# Nanobody substitutions against a peptidoglycan-binding LysM protein

The target is a peptidoglycan-binding LysM protein from Cellvibrionaceae, and the sequence used here may be a single domain of it. Its binding site lies mostly along β-strands, with some loop residues, and mixes hydrophobic side chains, charged groups and accessible backbone.

Target sequence: MLEFSIKPRLCVLSAGEEVCRDTLEVRWSADRARSLCLYRADDDQPLRCWEQATKGSFNFELSARATTRFQLREQGAGEPLGQQDFRVVHEERKYRHPRRNPWSFF

Starting nanobody (VHH): QVQLQESGGGLVQPGGSLRLSCAASGSISSIIRMGWYRQAPGKQREQVATIYSDGDTNYADSVKGRFTISRDNAKNTVYLQMNSLKPEDTAVYYCNAGTITLGGRAEGSWGQGTQVTVSS

Predicted starting complex, target first:
């Protein structure tokens, strides 16, 4: 059994913001010693690895424009053991007609 | 971008010691790990030692108990103390730094390498 969590898991961008910045805390635990690495799902390079550990933690600063998926992968295996998303959601604005029609600028 | 400069390689007798240094410069605030890899002629590059931003370390089995990685944050430098050197430790040693960039991408930077030769 493997437990895998990240905190925070959600960032809501306000109007005019494009990048979430946060300190991400990754934690995992297993019922037996494992050698595994933390990856962004799209990357071949690990962010960090643990060797023969039953638990681990890792904090890092994340700047993200969109939802980012993280995986734990066992060394020597291709299949992820766990997956967590840092979700990025844009705050919905109520639509308003643009005030910038040509007549209003003059 | 991170630039890495290795130093401290050389020729040493079996049983001897060397200390490698790797100084990082440039965009160093995003470094989450630094470490050493080595490549002997005709062999694949292999991990030797890694130190993470939280101080945790990993070593290859072949060097455990003989090599120690350490970090000087004030100088942005990592060291590899290599004791009890053996002929099989002969290789080019490369410094590597891992960074996290926008979007959570892991990127690696490499030094040019420094030669370590262990022979009588």
């Amino acid at each position: 059994m493997l437990e895998f969590s990240i905190k925070p898991r959600l960032c809501v961008l306000s109007a005019g913001e494009e990048v979430c910045r946060d300190t991400l805390e990754v934690r995992w635990s297993a019922d037996r010693a494992r050698s595994l690495c933390l990856y962004r799902a799209d990357d071949d390079q690990p962010l960090r690895c643990w060797e023969q550990a039953t638990k681990g933690s890792f904090n890092f600063e994340l700047s993200a424009r969109a939802t980012t998926r993280f995986q734990l992968r066992e060394q020597g295996a291709g299949e992820p053991l766990g997956q967590q998303d840092f979700r990025v959601v844009h705050e919905e604005r109520k639509y308003r007609h643009p005030r910038r029609n040509p007549w209003s600028f003059f | 971008q991170v630039q890495l400069q290795e130093s401290g390689g050389g020729l040493v007798q079996p049983g001897g010691s060397l200390r490698l240094s790797c100084a990082a410069s440039g965009s160093i605030s995003s470094i989450i790990r630094m470490g050493w890899y080595r490549q002997a002629p005709g062999k694949q590059r292999e991990q030797v030692a890694t130190i993470y931003s939280d101080g945790d370390t990993n070593y290859a089995d072949s060097v455990k108990g003989r090599f120690t990685i350490s970090r000087d944050n004030a100088k942005n430098t990592v060291y590899l103390q290599m004791n009890s050197l053996k002929p099989e430790d002969t290789a080019v040693y490369y410094c590597n730094a891992g960074t996290i960039t926008l979007g959570g991408r892991a990127e690696g930077s490499w030094g040019q390498g420094t030669q370590v030769t262990v022979s009588s």

All structures and binding effects described here are computed predictions, and none has been measured. Residues are numbered sequentially along each chain, without an antibody numbering scheme. Each step makes its substitutions in the baseline, meaning the best nanobody so far.

## Step 1: Ile32Phe and Ser53Met

Q: What happens with Ile32Phe in CDR1 and Ser53Met in CDR2?

A: Predicted affinity decreases sharply. In the starting binder, Ile32 rests against target Leu47 and Phe58, while Ser53 only grazes that phenylalanine. Both replacements are larger and may crowd the patch, but the variant has no reliable pose, and their effects cannot be separated.

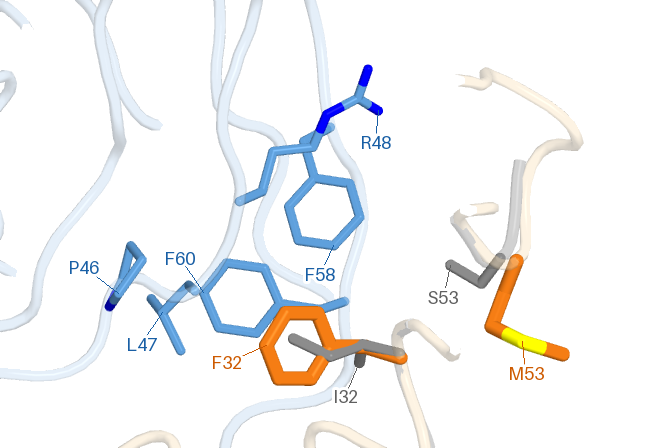
Ile32Phe and Ser53Met laid onto the earlier pose, with old side chains in gray, new ones in orange, and target residues including Leu47, Phe58 and Phe60 in blue. In every panel, a dashed line is a polar contact in that particular model; a bond that most other predictions lack is treated as absent in the text.

## Step 2: Tyr52Arg

Q: How does Tyr52Arg in CDR2 fare?

A: It is predicted to weaken binding greatly. Binder Tyr52 lies against target Arg48 and hydrogen-bonds to the backbone of target Cys49. The model cannot place the variant with confidence, though repulsion between neighboring arginines is a plausible cause.

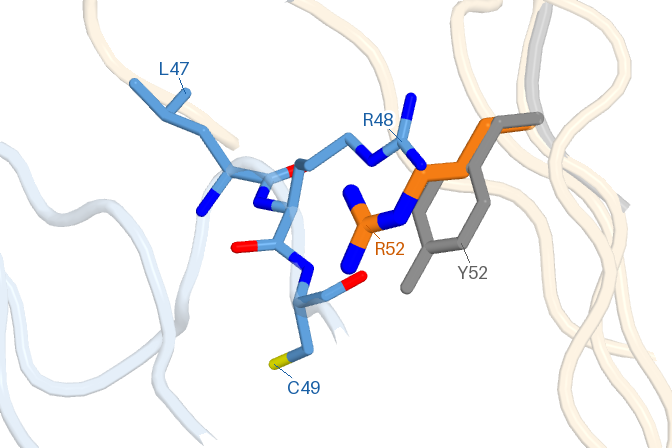
Tyr52Arg overlaid on the earlier pose, beside target Leu47, Arg48 and Cys49.

## Step 3: Asp54Glu and Tyr59Phe

Q: What do Asp54Glu and Tyr59Phe, both in CDR2, do together?

A: The pair comes out far behind in the prediction. Binder Asp54 forms a salt bridge with target Arg48, and binder Tyr59 just brushes target Glu51. Glutamate keeps the charge but adds length, which may disturb the bridge. With no dependable pose, the loss of the tyrosine hydroxyl cannot be ruled out either.

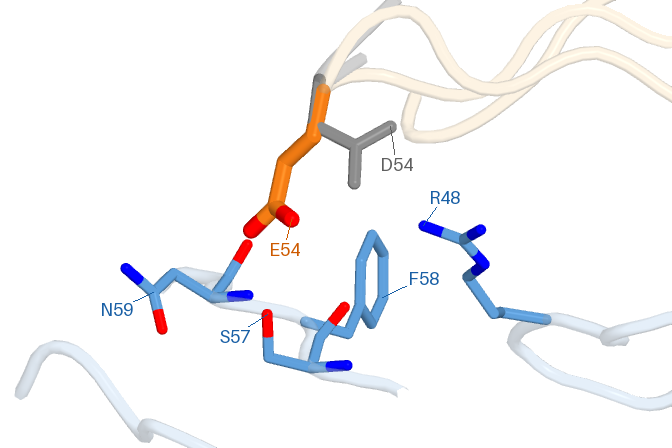
Asp54Glu overlaid on the earlier pose, near target Arg48 and Phe58.

## Step 4: Asn58Asp

Q: What is the effect of Asn58Asp in CDR2?

A: The predicted effect is strongly negative. Binder Asn58 hydrogen-bonds to the backbone of target Cys49. Aspartate has a similar shape, but lacks the amide's hydrogen-bond donor and would bring a negative charge near target Glu51. Either could matter, although the variant's placement is too uncertain to tell.

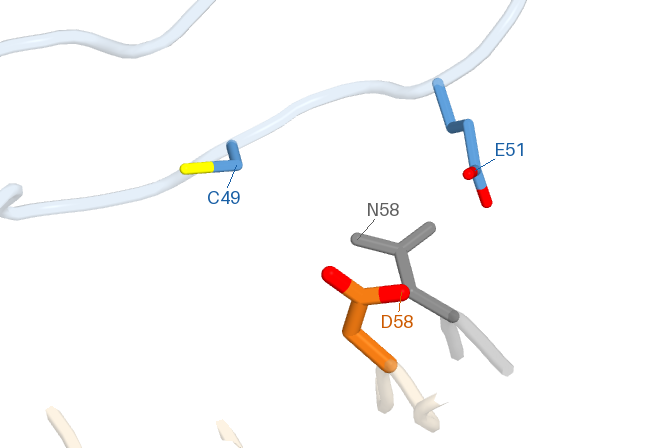
Asn58Asp with target Cys49 and Glu51.

## Step 5: Asn58Met

Q: What about Asn58Met at the same position?

A: Predicted affinity increases, and this variant becomes the baseline. The hydrogen bond to the backbone of target Cys49 gives way to methionine packing against that residue. A flexible, nonpolar side chain may suit this spot because it makes contact without the cost of stripping water from an amide. The original hydrogen bond appears dispensable.

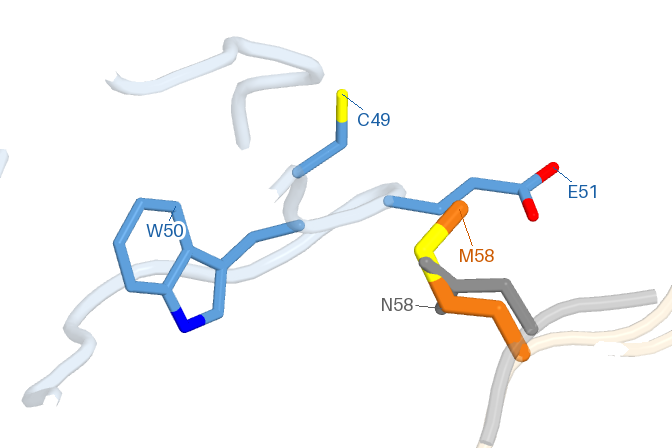
Asn58Met with target Cys49, Trp50 and Glu51.

## Step 6: Ile100Met

Q: With Met58 carried forward, what does Ile100Met in CDR3 do?

A: The variant is less likely to bind, by the model, and is set aside. Binder Ile100 sits against target Leu47 and Phe60, and methionine keeps these partners while also reaching target Phe70. Elsewhere, binder Asp56 and Leu102 gain packing with target Arg48 and Val19, respectively, and binder Lys64 gains a salt bridge to target Glu51. Binder Arg105 loses its packing against target Arg40. These changes, mostly gains, do not explain the result.

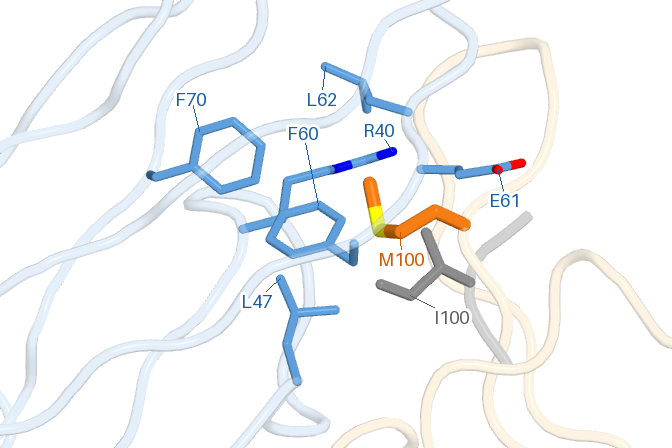
Ile100Met among target residues including Leu47, Phe60 and Phe70.

## Step 7: Leu102Tyr

Q: How does the design respond to Leu102Tyr in CDR3?

A: Its predicted affinity falls steeply. Binder Leu102 leans on target Ser63 and Arg65. Tyrosine stays against Arg65, adds a hydrogen bond to it and meets target Val19, but gives up the packing with Ser63. That exchange does not readily account for so large a drop.

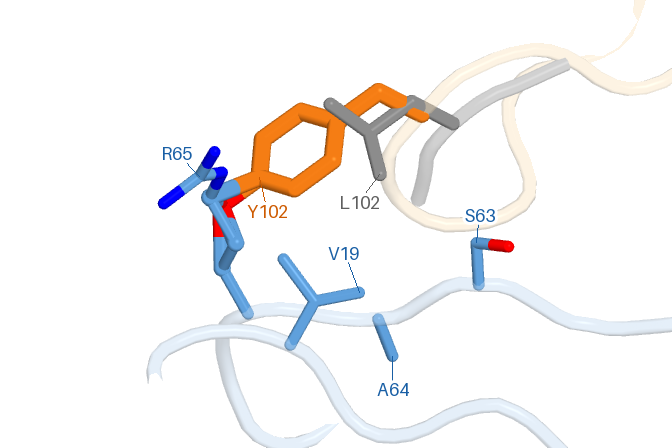
Leu102Tyr with target Val19, Ser63 and Arg65.

## Step 8: Ile32Ser

Q: What follows from Ile32Ser in CDR1?

A: Binding is predicted to be much weaker. Serine is small and polar, so it probably cannot cover target Leu47 and Phe58 as isoleucine does. No trustworthy bound arrangement emerges to confirm this.

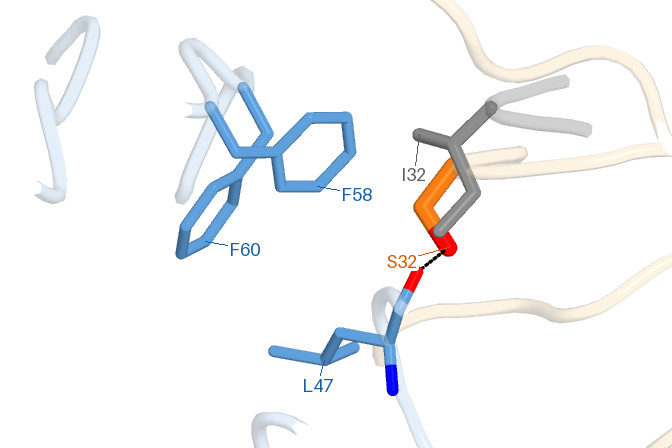
Ile32Ser with target Leu47, Phe58 and Phe60.

## Step 9: Tyr52Leu and Arg105Ile

Q: What happens when Tyr52Leu in CDR2 is paired with Arg105Ile in CDR3?

A: The prediction puts the pair far behind, with no reliable pose. Leucine's side chain cannot reproduce a tyrosine hydrogen bond to the backbone of target Cys49. Binder Arg105 lies against target Arg40 despite their like charges, so replacing it could ease repulsion but also disturb packing. Neither substitution can be singled out.

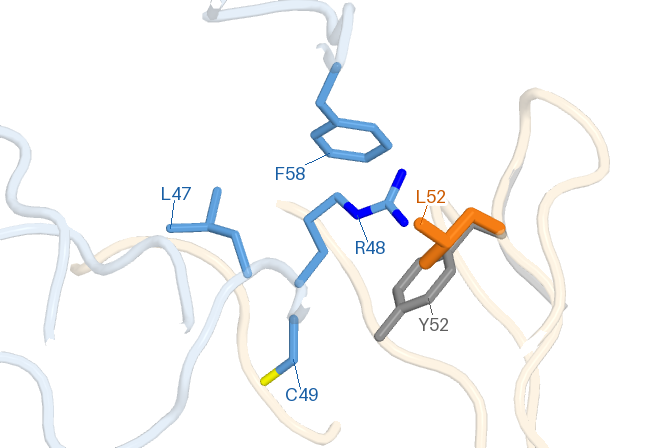
Tyr52Leu laid onto the earlier pose, near target Arg48, Cys49 and Phe58.

## Step 10: Ser53Phe

Q: What does Ser53Phe in CDR2 do?

A: By the model, it makes the nanobody far less likely to bind. Binder Ser53 makes only glancing contact with target Phe58 and Asn59. The variant's pose is unresolved, but there may be too little room for a ring, since light contact need not mean an empty pocket.

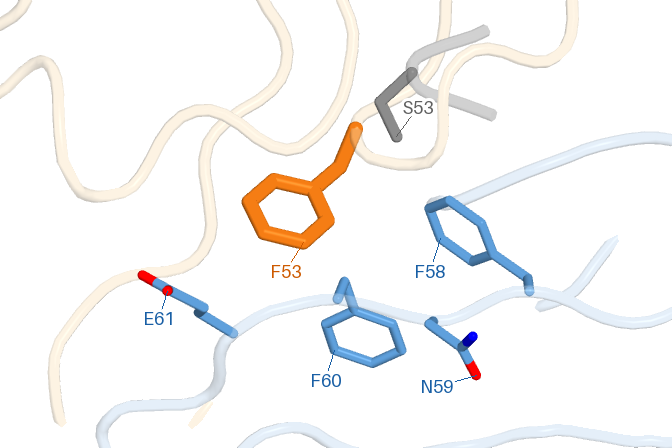
Ser53Phe with target Phe58, Asn59 and Phe60.

## Step 11: Gly104Lys

Q: How does Gly104Lys in CDR3 compare with the baseline?

A: The predicted effect is large and negative. Binder Gly104 skims target Arg40, Asp43, Leu47, Leu62 and Ser63. Lysine would add bulk and positive charge near Arg40, and might restrict a loop shape that glycine allows. These remain inferences, as the model finds no convincing complex.

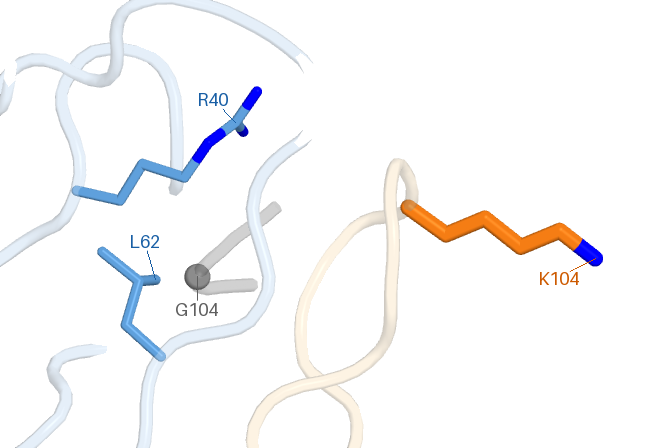
Gly104Lys overlaid on the earlier pose, beside target Arg40 and Leu62.

## Step 12: Tyr52Arg and Gly108Asp

Q: What results from combining Tyr52Arg in CDR2 with Gly108Asp in CDR3?

A: Predicted affinity decreases greatly, and the pose is uncertain. Arginine again replaces the ring beside target Arg48, while aspartate replaces a glycine that hardly reaches target Gln45. Step 2 suggests that Tyr52Arg could be enough to cause the drop, leaving the effect of Gly108Asp unknown.

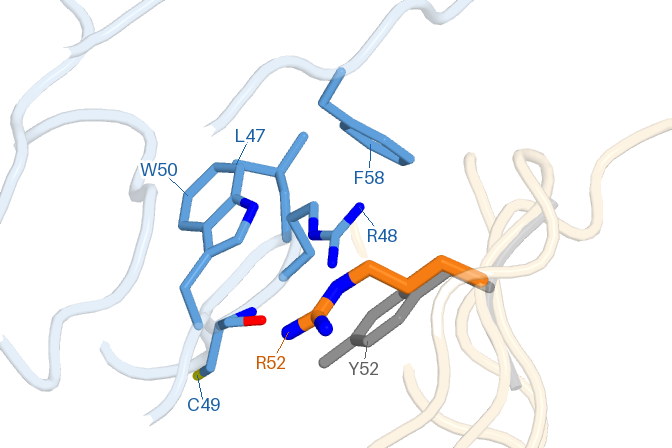
Tyr52Arg laid onto the earlier pose, near target Arg48, Cys49 and Trp50.

## Step 13: Ile32Leu

Q: What is the effect of Ile32Leu in CDR1?

A: It comes out far behind in the prediction. Leucine keeps contact with target Leu47 but trades target Phe58 for Phe60. Hydrogen bonds are lost between binder Arg33 and the target's Leu47 backbone, and between the binder's Gly103 backbone and target Arg40, although binder Asp56 gains packing against target Arg48. Because leucine and isoleucine are isomers, branching shape seems to matter here beyond size or hydrophobicity.

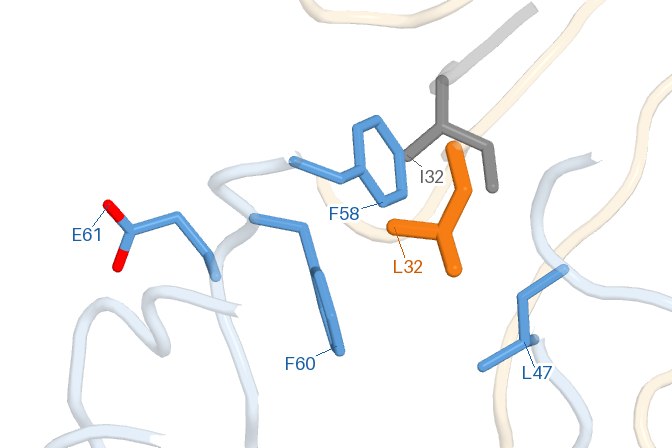
Ile32Leu with target Leu47, Phe58 and Phe60.

## Step 14: Ile100Trp and Ala106Arg

Q: How do Ile100Trp and Ala106Arg, both in CDR3, fare?

A: Together they are predicted to weaken binding severely. In the baseline, binder Ile100 meets target Leu47 and Phe60, while binder Ala106 touches target Gln45 and hydrogen-bonds through its backbone to target Asp43. Tryptophan may be too bulky, or arginine's length and charge may fit poorly. The variant yields no credible pose to help distinguish these possibilities.

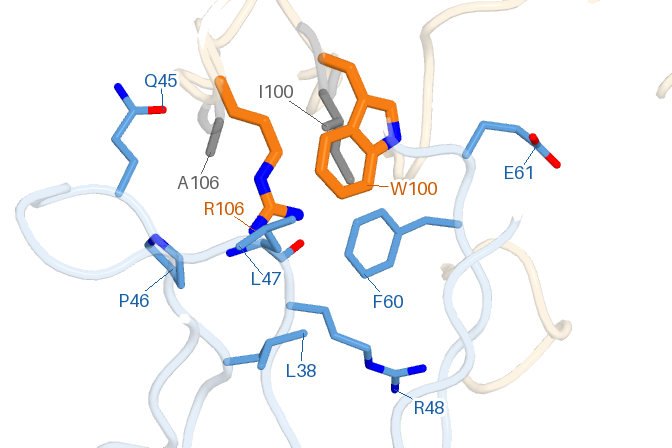
Ile100Trp and Ala106Arg overlaid on the earlier pose, near target Gln45, Leu47 and Phe60.

## Step 15: Tyr52Glu and Tyr59Phe

Q: What do Tyr52Glu and Tyr59Phe do in CDR2?

A: The model rates this variant much less likely to bind and cannot settle its position. Glutamate might attract target Arg48, but lacks the broad ring that lies against it. Tyr59Phe also removes a hydroxyl from a residue near target Glu51, so the cause remains ambiguous.

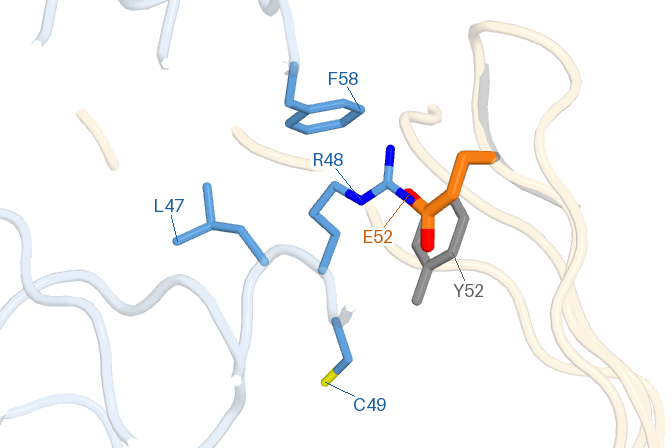
Tyr52Glu laid onto the earlier pose, beside target Leu47, Arg48 and Cys49.

## Step 16: Ile100Leu and Ala106Leu

Q: What happens with Ile100Leu and Ala106Leu in CDR3?

A: The pair is predicted to strengthen binding, and both join the baseline. Binder Leu100 still meets target Leu47 and Phe60, and binder Leu106 stays against target Gln45 without the backbone hydrogen bond to target Asp43. Binder Asp54 gains packing with target Phe58, and binder Lys64 gains a salt bridge to target Glu51. Target Arg40 loses its hydrogen bond to binder Gly103 and its packing with binder Arg105. A better nonpolar fit is plausible, but neither leucine can be credited alone.

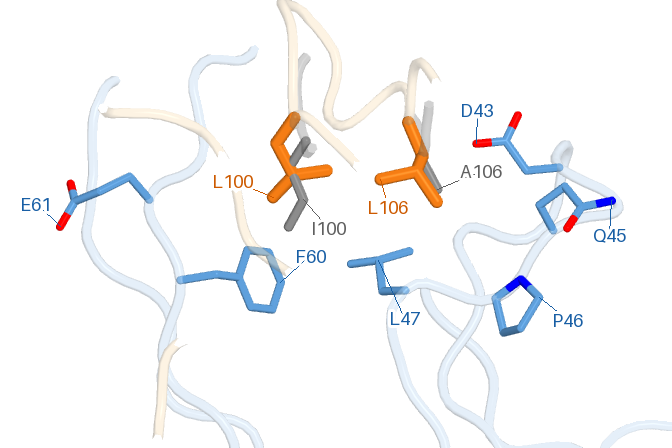
Ile100Leu and Ala106Leu with target Asp43, Gln45, Leu47 and Phe60.

## The design with Asn58Met, Ile100Leu and Ala106Leu

The best design carries these three substitutions and comes out far ahead of the start in the prediction. Confidence in its modelled interface is moderate.

Final nanobody: QVQLQESGGGLVQPGGSLRLSCAASGSISSIIRMGWYRQAPGKQREQVATIYSDGDTMYADSVKGRFTISRDNAKNTVYLQMNSLKPEDTAVYYCNAGTLTLGGRLEGSWGQGTQVTVSS

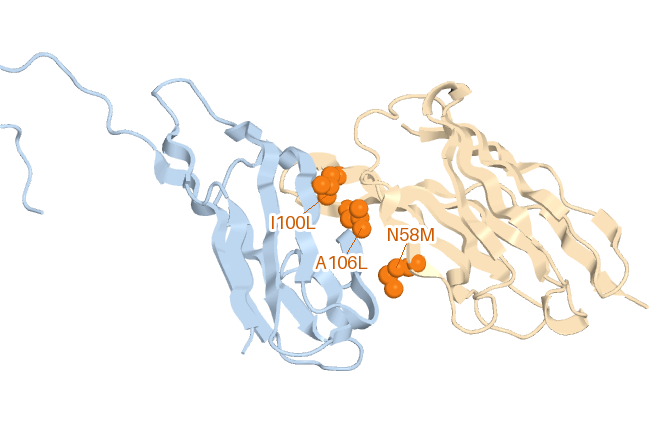
The whole final complex, with the target in pale blue, the binder in pale orange and the side chains that differ from the start as orange spheres.

## What this target wants from a binder

The predictions favor closely fitted aliphatic side chains over target Leu47, Phe58 and Phe60. Binder position 32 prefers isoleucine, even to leucine. Leucine does well at position 100 when paired with Leu106 against target Gln45, and leucine is preferred to tyrosine at position 102, beside target Ser63 and Arg65.

Along target Arg48 to Glu51, the favored binder offers aromatic Tyr52, acidic Asp54 and Asp56 for the arginine, nonpolar Met58 against Cys49 and Glu51, and framework Lys64 for the glutamate. Binder Arg33 and Gly103 add hydrogen bonds to the target backbone. The roles of binder Arg33, Asp56, Lys64 and Gly103 rest on modelled contacts alone.

The predictions argue against arginine at binder position 52, aspartate at 58, phenylalanine at 53 and lysine at 104. They favor keeping the small Ser53 and Gly104, and suggest that fit matters more on this surface than simply adding contacts.